Designing a minibinder against an Immunity protein 30 domain

A loop tyrosine, flanked by acidic and hydrophobic side chains, marks the binding site on this Immunity protein 30 domain-containing protein from Macrococcus.

Target sequence: MKEQIEVLILNGEFERVRQLMTDNDFLDFEEAFIGAAQNTESVMFYTFIVEVMKEQESAELHDLAFLLLVYPLSEVTDAFKAAYYHAERSAGLTEYKEIKSLLQLLFLYTVPEPVLTDRQAYQVAKEILKLDPHNKIARDLMKRAVKKMDAGVVDINDLGRSQNA

Starting binder: SSNNAILFFIIDYARLMAGQLIENAEDDGDEDDLKKYKKYAKRLQYYLDIAKKEDIPRSSPKYKAIRKELIKISKALRRYLFDN

Modelled complex:
Amino acid sequence: MKEQIEVLILNGEFERVRQLMTDNDFLDFEEAFIGAAQNTESVMFYTFIVEVMKEQESAELHDLAFLLLVYPLSEVTDAFKAAYYHAERSAGLTEYKEIKSLLQLLFLYTVPEPVLTDRQAYQVAKEILKLDPHNKIARDLMKRAVKKMDAGVVDINDLGRSQNA
Amino acid sequence: SSNNAILFFIIDYARLMAGQLIENAEDDGDEDDLKKYKKYAKRLQYYLDIAKKEDIPRSSPKYKAIRKELIKISKALRRYLFDN
Repeated sequence: MKEQIEVLILNGEFERVRQLMTDNDFLDFEEAFIGAAQNTESVMFYTFIVEVMKEQESAELHDLAFLLLVYPLSEVTDAFKAAYYHAERSAGLTEYKEIKSLLQLLFLYTVPEPVLTDRQAYQVAKEILKLDPHNKIARDLMKRAVKKMDAGVVDINDLGRSQNA
Repeated sequence: SSNNAILFFIIDYARLMAGQLIENAEDDGDEDDLKKYKKYAKRLQYYLDIAKKEDIPRSSPKYKAIRKELIKISKALRRYLFDN
């Protein structure tokens, strides 16, 4: 499937790719699509997603766009900002009740130029833990966010004391 | 380089995903998945240690192998969350 998707996307045969998407398990299609994009790094994969979404926007298509931007196309200028747009749309379409969508937001806390602030990451992790109190990713990233906010508070307090001295 | 910095953080997040998959397998009593995901976590730690110490060229077979494994781990977690 991956090699077929690659040829079809690069030739602009989007309707045939859409047929593959509808004829297969979506997560199997997703892996093959992202794998093909990894081999080519072509923006035609993003164009396909945009064309399909013209007919019907979905959380799954936004998830596909997110994965495309954070893995195959991560070198594109502002790819993580674009990925944030898709992650936020996916979360909104599922009323912020899907752990999958909230975890995509937490991914964007860990990138070199974080799209989320420490406080935003803390809040997203808290929402995940309301849905699943045992979510390990949310627990681990909540700890990171708290540690960083505590370090920032200490630095601010130290600067204030230095200014008064 | 900025490319190696991106790779480092993606590997780090993949370690978090593997940790989640391990806990899921423990909770489900799935020994086969537990062994598989523990092996993934060990390999991801190895890759993280390498990315911390040296630049991994984007064109290298090692870079490509790492990216392929990251996609596979992402699918495994997404499948679990979709099914549950």

The 84-residue binder met that tyrosine, Tyr71, with its first and third helices. Below, mutated residues are the binder's, and their contact partners are the target's. All structures and changes in binding came from computation, not experiment.

1. The first round changed arginine 67 to asparagine and arginine 78 to glutamate. Arg67 had hydrogen-bonded to Ser74 and the Tyr71 backbone, while Arg78 formed salt bridges with Glu30 and Asp63. The pair was predicted to weaken binding greatly. Asn67 only grazed the target, and Glu78 paired with Lys100 instead. Removing positive charge from beside an acidic surface was probably costly.

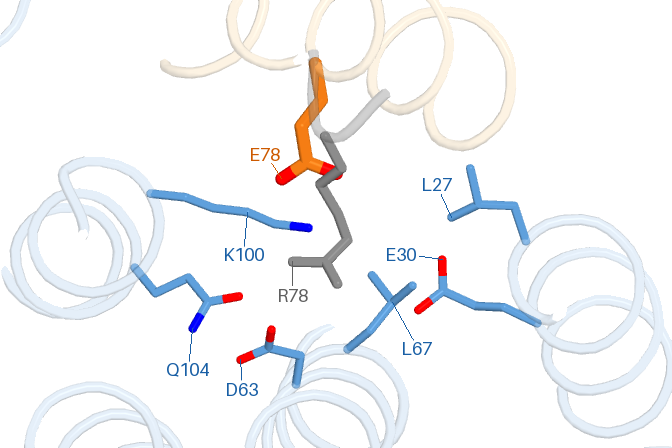
Arginine 78 to glutamate near the target's Glu30, Asp63 and Lys100, with the old side chain gray, the new one orange and target residues blue. Here and below, any dashes link polar atoms that lie close in one sampled model; the description keeps to bonds found in a majority of the models.

2. Arginine 67 to asparagine returned, alongside arginine 58 to lysine, at a loop residue that had bridged Glu41 and Glu75. This design underperformed in silico. Lys58 kept Glu41 but lost Glu75, and Asn67 touched only Gln38. The shorter side chains apparently could not sustain the polar network around the Tyr71 loop.

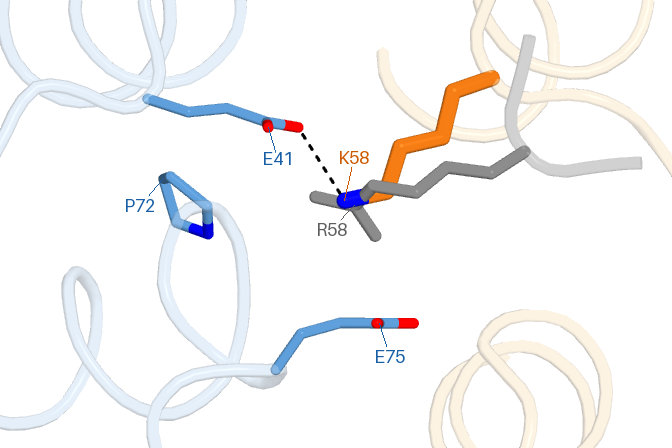
Arginine 58 to lysine, with the target's Glu41 and Glu75.

3. Next came lysine 75 to arginine and leucine 81 to tyrosine. Lys75 had paired with Asp28 and Glu31, and Leu81 had rested against Ile99 and Lys100. The combination was computed to be favorable and was carried forward. Arg75 bridged Glu30 and Glu31 and hydrogen-bonded to the Leu27 backbone, while Tyr81 added contact with Leu103 and a hydrogen bond to Asn135. Arginine's broad charged tip may suit the clustered acids, though neither mutation was tested alone.

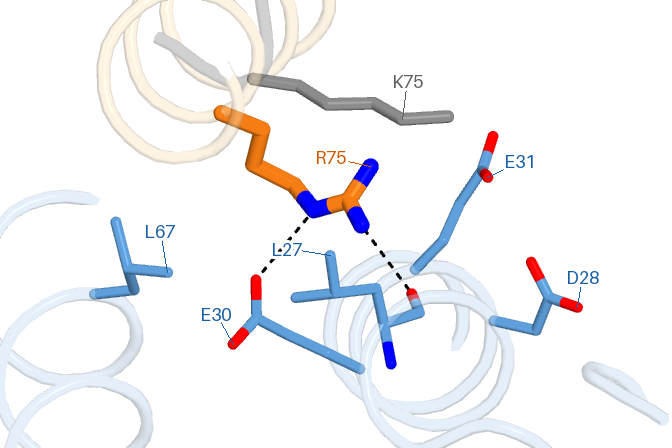
Lysine 75 to arginine, with the target's Leu27, Asp28, Glu30 and Glu31.

4. This round combined tyrosine 13 to valine, methionine 17 to glycine and aspartate 32 to glutamate. Tyr13 had bonded to the Leu103 backbone and lain against Phe107, Thr110, Ile137 and Leu141; Met17 brushed the target, and Asp32 had no lasting contact. Predicted binding weakened. Val13 retained only Phe107. Shrinking neighboring side chains together may have left a gap, and glycine tends to destabilize helices.

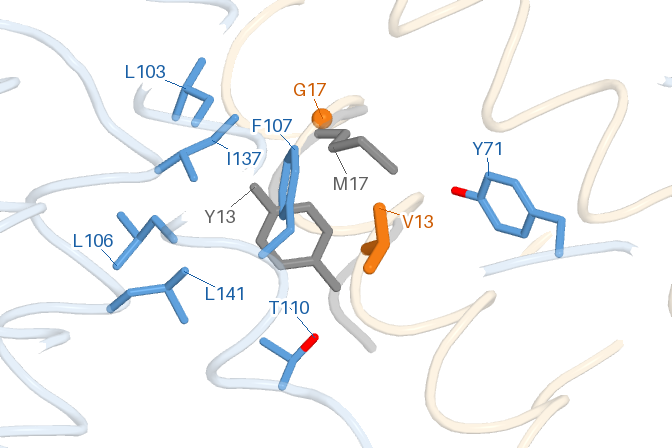
Tyrosine 13 to valine and methionine 17 to glycine, with the target's Leu103, Phe107, Ile137 and Leu141.

5. Alanine 65 to serine, away from the interface, accompanied arginine 67 to lysine. Arg67 was then contacting Gln38, Glu41, Tyr71 and Pro72. Computed binding was essentially unchanged, and the mutations were set aside. Lys67 hydrogen-bonded to Ser74 and the Tyr71 backbone and paired with Glu75, suggesting that either long, positive side chain could serve.

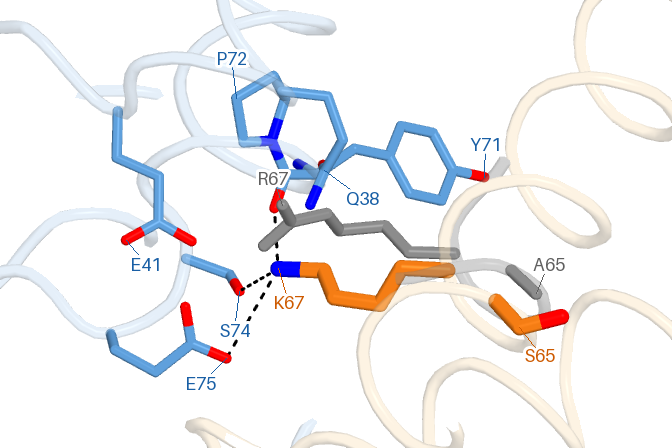
Arginine 67 to lysine and alanine 65 to serine, with the target's Glu41, Tyr71, Ser74 and Glu75.

6. At the binder's C-terminus, aspartate 83 to tyrosine and asparagine 84 to glycine replaced residues without stable target contacts. The result outperformed in silico and became the best design so far. Tyr83 settled against Leu27 and hydrogen-bonded to Lys100, while Gly84 stayed free. A ring with a polar tip plausibly suited that mixed surface. However, the whole binder also shifted, bringing its Phe9 against Val70 and Phe80, so the gain may not have been local.

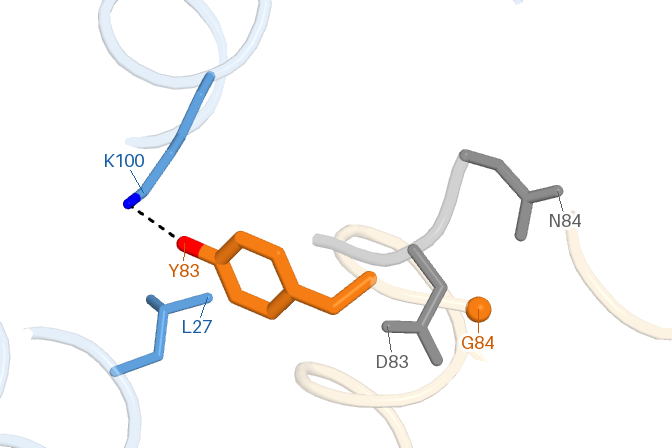
Aspartate 83 to tyrosine and asparagine 84 to glycine near the target's Leu27 and Lys100, with the old binder laid onto the new pose.

7. The mutations here were phenylalanine 9 to isoleucine, isoleucine 71 to valine and lysine 72 to serine. Phe9 had nestled among Val70, Phe80, Thr110, Val111 and Pro112; Ile71 touched Gln38 and Tyr71, and Lys72 had no regular partner. The set was computed to be unfavorable. Ile9 gained Phe107 but lost Val70 and Thr110, while Val71 kept its partners and Ser72 found none. A branched side chain may have filled the hydrophobic patch less well than a ring.

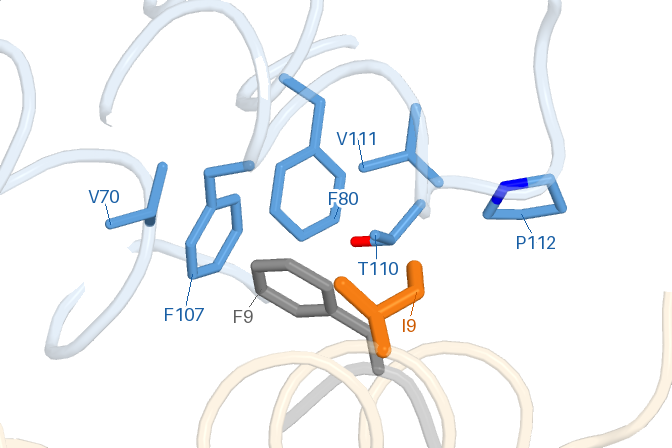
Phenylalanine 9 to isoleucine, with the target's Val70, Phe80, Phe107 and Thr110.

8. Serine 2 to asparagine and alanine 51 to serine altered positions that made no consistent contact with the target. In silico, the design underperformed by a wide margin. Neither new residue engaged the target, although the binder's Phe9 lost Val70 and Phe80. Contacts at the mutated positions did not explain the result.

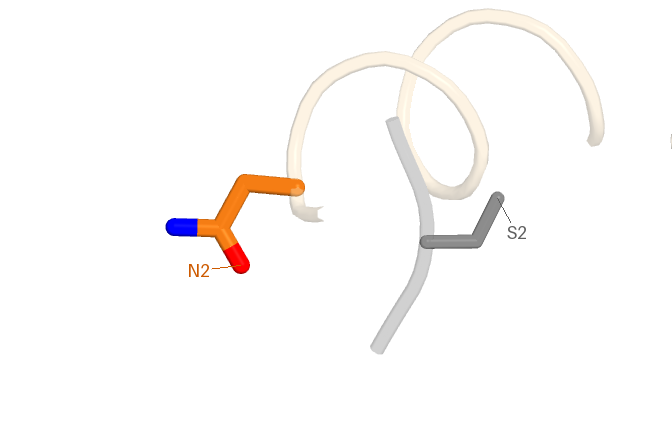
Serine 2 to asparagine, with the old binder laid onto the new pose and no target residue close enough to draw.

9. Tyrosine 13 to valine and arginine 67 to lysine reappeared, joined by lysine 72 to aspartate. Tyr13 now touched Tyr71 and Phe107, Arg67 engaged Glu41 and the loop from Tyr71 to Glu75, and Lys72 remained unpartnered. Together they were predicted to strengthen binding, and all were kept. Val13 held Phe107, Lys67 held Ser74 and Glu75, and Asp72 gained a hydrogen bond to Gln38, which may have helped. Valine was evidently acceptable here, with the binder's Met17 intact, so round 4 could not be blamed on it alone.

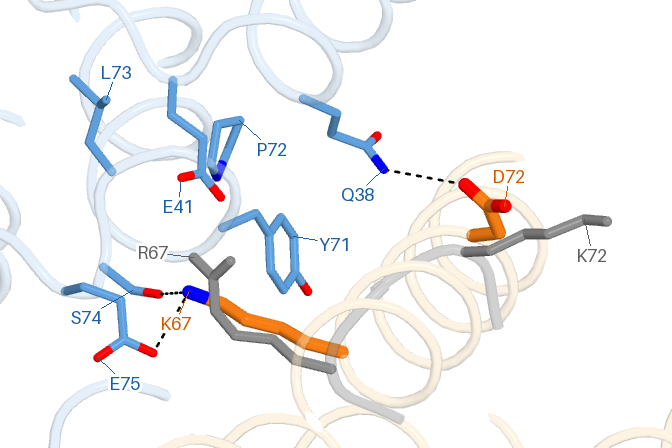
Arginine 67 to lysine and lysine 72 to aspartate, with the target's Gln38, Ser74 and Glu75.

10. The first helix received phenylalanine 9 to leucine, glutamine 20 to valine and glutamate 23 to tyrosine. Phe9 had occupied its hydrophobic patch, Gln20 bonded to the Lys136 backbone, and Glu23 paired with Arg139. The trio was predicted to weaken binding. Leu9, like isoleucine earlier, lost Val70 and Thr110. Val20 and Tyr23 still touched Lys136 but gave up the hydrogen bond and salt bridge. These losses may have added up.

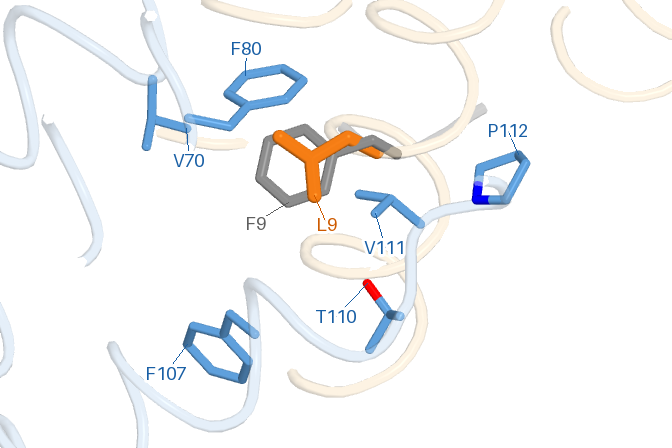
Phenylalanine 9 to leucine, with the target's Val70, Phe80, Thr110 and Val111.

11. Arginine 79 to histidine was paired with tyrosine 81 to valine. Arg79 had touched Leu27 and bridged Asp28 and Glu31, while Tyr81 met Leu103, Asn135 and Ile137. The prediction hardly moved, and the best design so far stood. Neither replacement maintained contact with the target, so the original interactions probably contributed less than their appearance suggested.

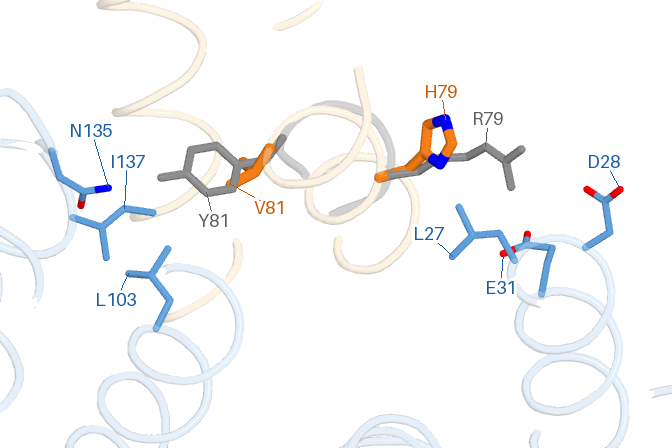
Arginine 79 to histidine and tyrosine 81 to valine, with the target's Asp28, Glu31, Leu103 and Asn135.

12. Lysine 67 to glutamate came with arginine 75 to proline. Lys67 had bonded to Ser74 and Glu75, and Arg75 lay along Glu31, Ile34 and Gln38. The change was computed to be strongly unfavorable. Glu67 put a negative charge beside Glu41, and Pro75 lost hold of the target. Charge repulsion and a proline disrupting the third helix were both plausible causes.

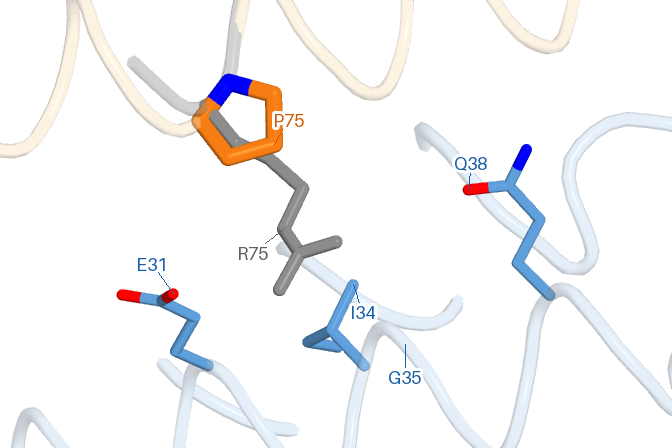
Arginine 75 to proline, with the target's Glu31, Ile34 and Gln38.

13. This round tried methionine 17 to tryptophan, glutamine 20 to isoleucine and serine 74 to phenylalanine. Met17 had leaned on Phe107, Gln20 on Lys136 and Ile137, and the binder's Ser74 on Tyr71. The design underperformed severely in silico. It could not be placed reliably on the target, leaving no new contacts to interpret. The bulky rings may have crowded the interface, and isoleucine could not supply glutamine's hydrogen bond.

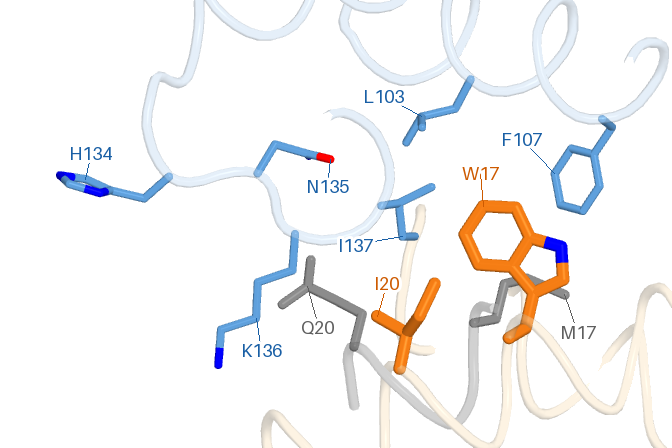
Glutamine 20 to isoleucine and methionine 17 to tryptophan, with the target's Phe107, Lys136 and Ile137.

14. Arginine 79 to glutamine and phenylalanine 82 to leucine followed. Arg79 had its salt bridges to Asp28 and Glu31, and Phe82 covered Lys100 and Leu103. Predicted binding fell sharply. Gln79 kept only Leu27, and Leu82 only Lys100. Since those salt bridges had seemed dispensable in round 11, the missing ring was the likelier cause, though it was never tested separately.

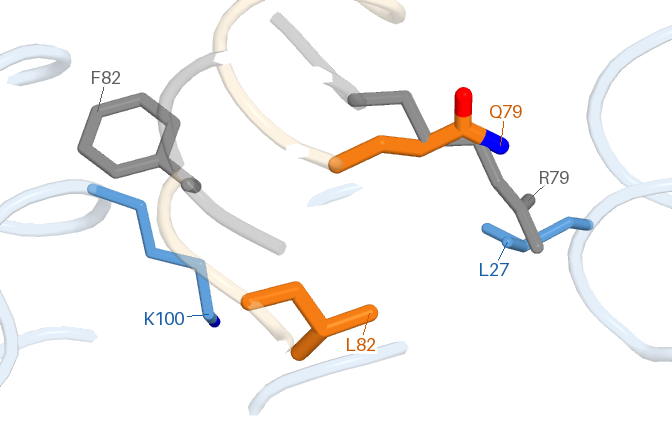
Arginine 79 to glutamine and phenylalanine 82 to leucine near the target's Leu27 and Lys100, with the old binder laid onto the new pose.

15. Alanine 5 to aspartate and glutamate 23 to asparagine changed residues that had touched Pro112 and, respectively for the latter, Lys136 and Arg139. The variant performed about the same in silico and was not adopted. Asp5 stayed against Pro112, while Asn23 lost the salt bridge and only skimmed Lys136. That peripheral charge pair probably mattered little.

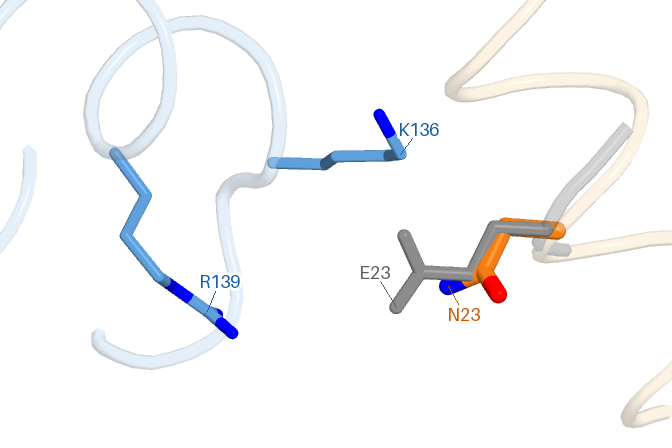
Glutamate 23 to asparagine, with the target's Lys136 and Arg139.

The best design overall came from round 9 and carried the mutations of rounds 3, 6 and 9. It had a confidently modelled interface and was predicted to bind far better than the starting design.

Final binder: SSNNAILFFIIDVARLMAGQLIENAEDDGDEDDLKKYKKYAKRLQYYLDIAKKEDIPRSSPKYKAIKKELIDISRALRRYYFYG

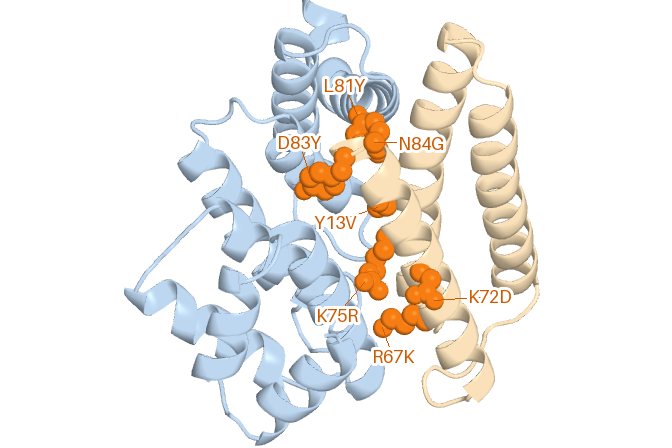
The final complex, with the target pale blue, the binder pale orange and side chains that differ from the start as orange spheres.

Because mutations came in groups, the lessons for single positions are inferences. The predictions favor aromatic residues at binder position 9, against the target's Val70, Phe80 and Thr110; at 82, against Lys100 and Leu103; and at 83, beside Leu27. They favor lysine or arginine at binder position 67, near the target's Glu75, and arginines at 58, 75 and 78 along the acidic surface. On the binder, methionine at 17 and valine at 13 suit the target's Phe107, while glutamine at 20 and aspartate at 72 offer hydrogen bonds to its Lys136 backbone and Gln38.

Binder positions 5, 23, 79 and 81 appear more forgiving. The predictions argue against acidic residues at 67 or 78, smaller aliphatic side chains at 9 or 82, bulky rings at 17 and 74 together, and glycine or proline in the middle of the contacting helices.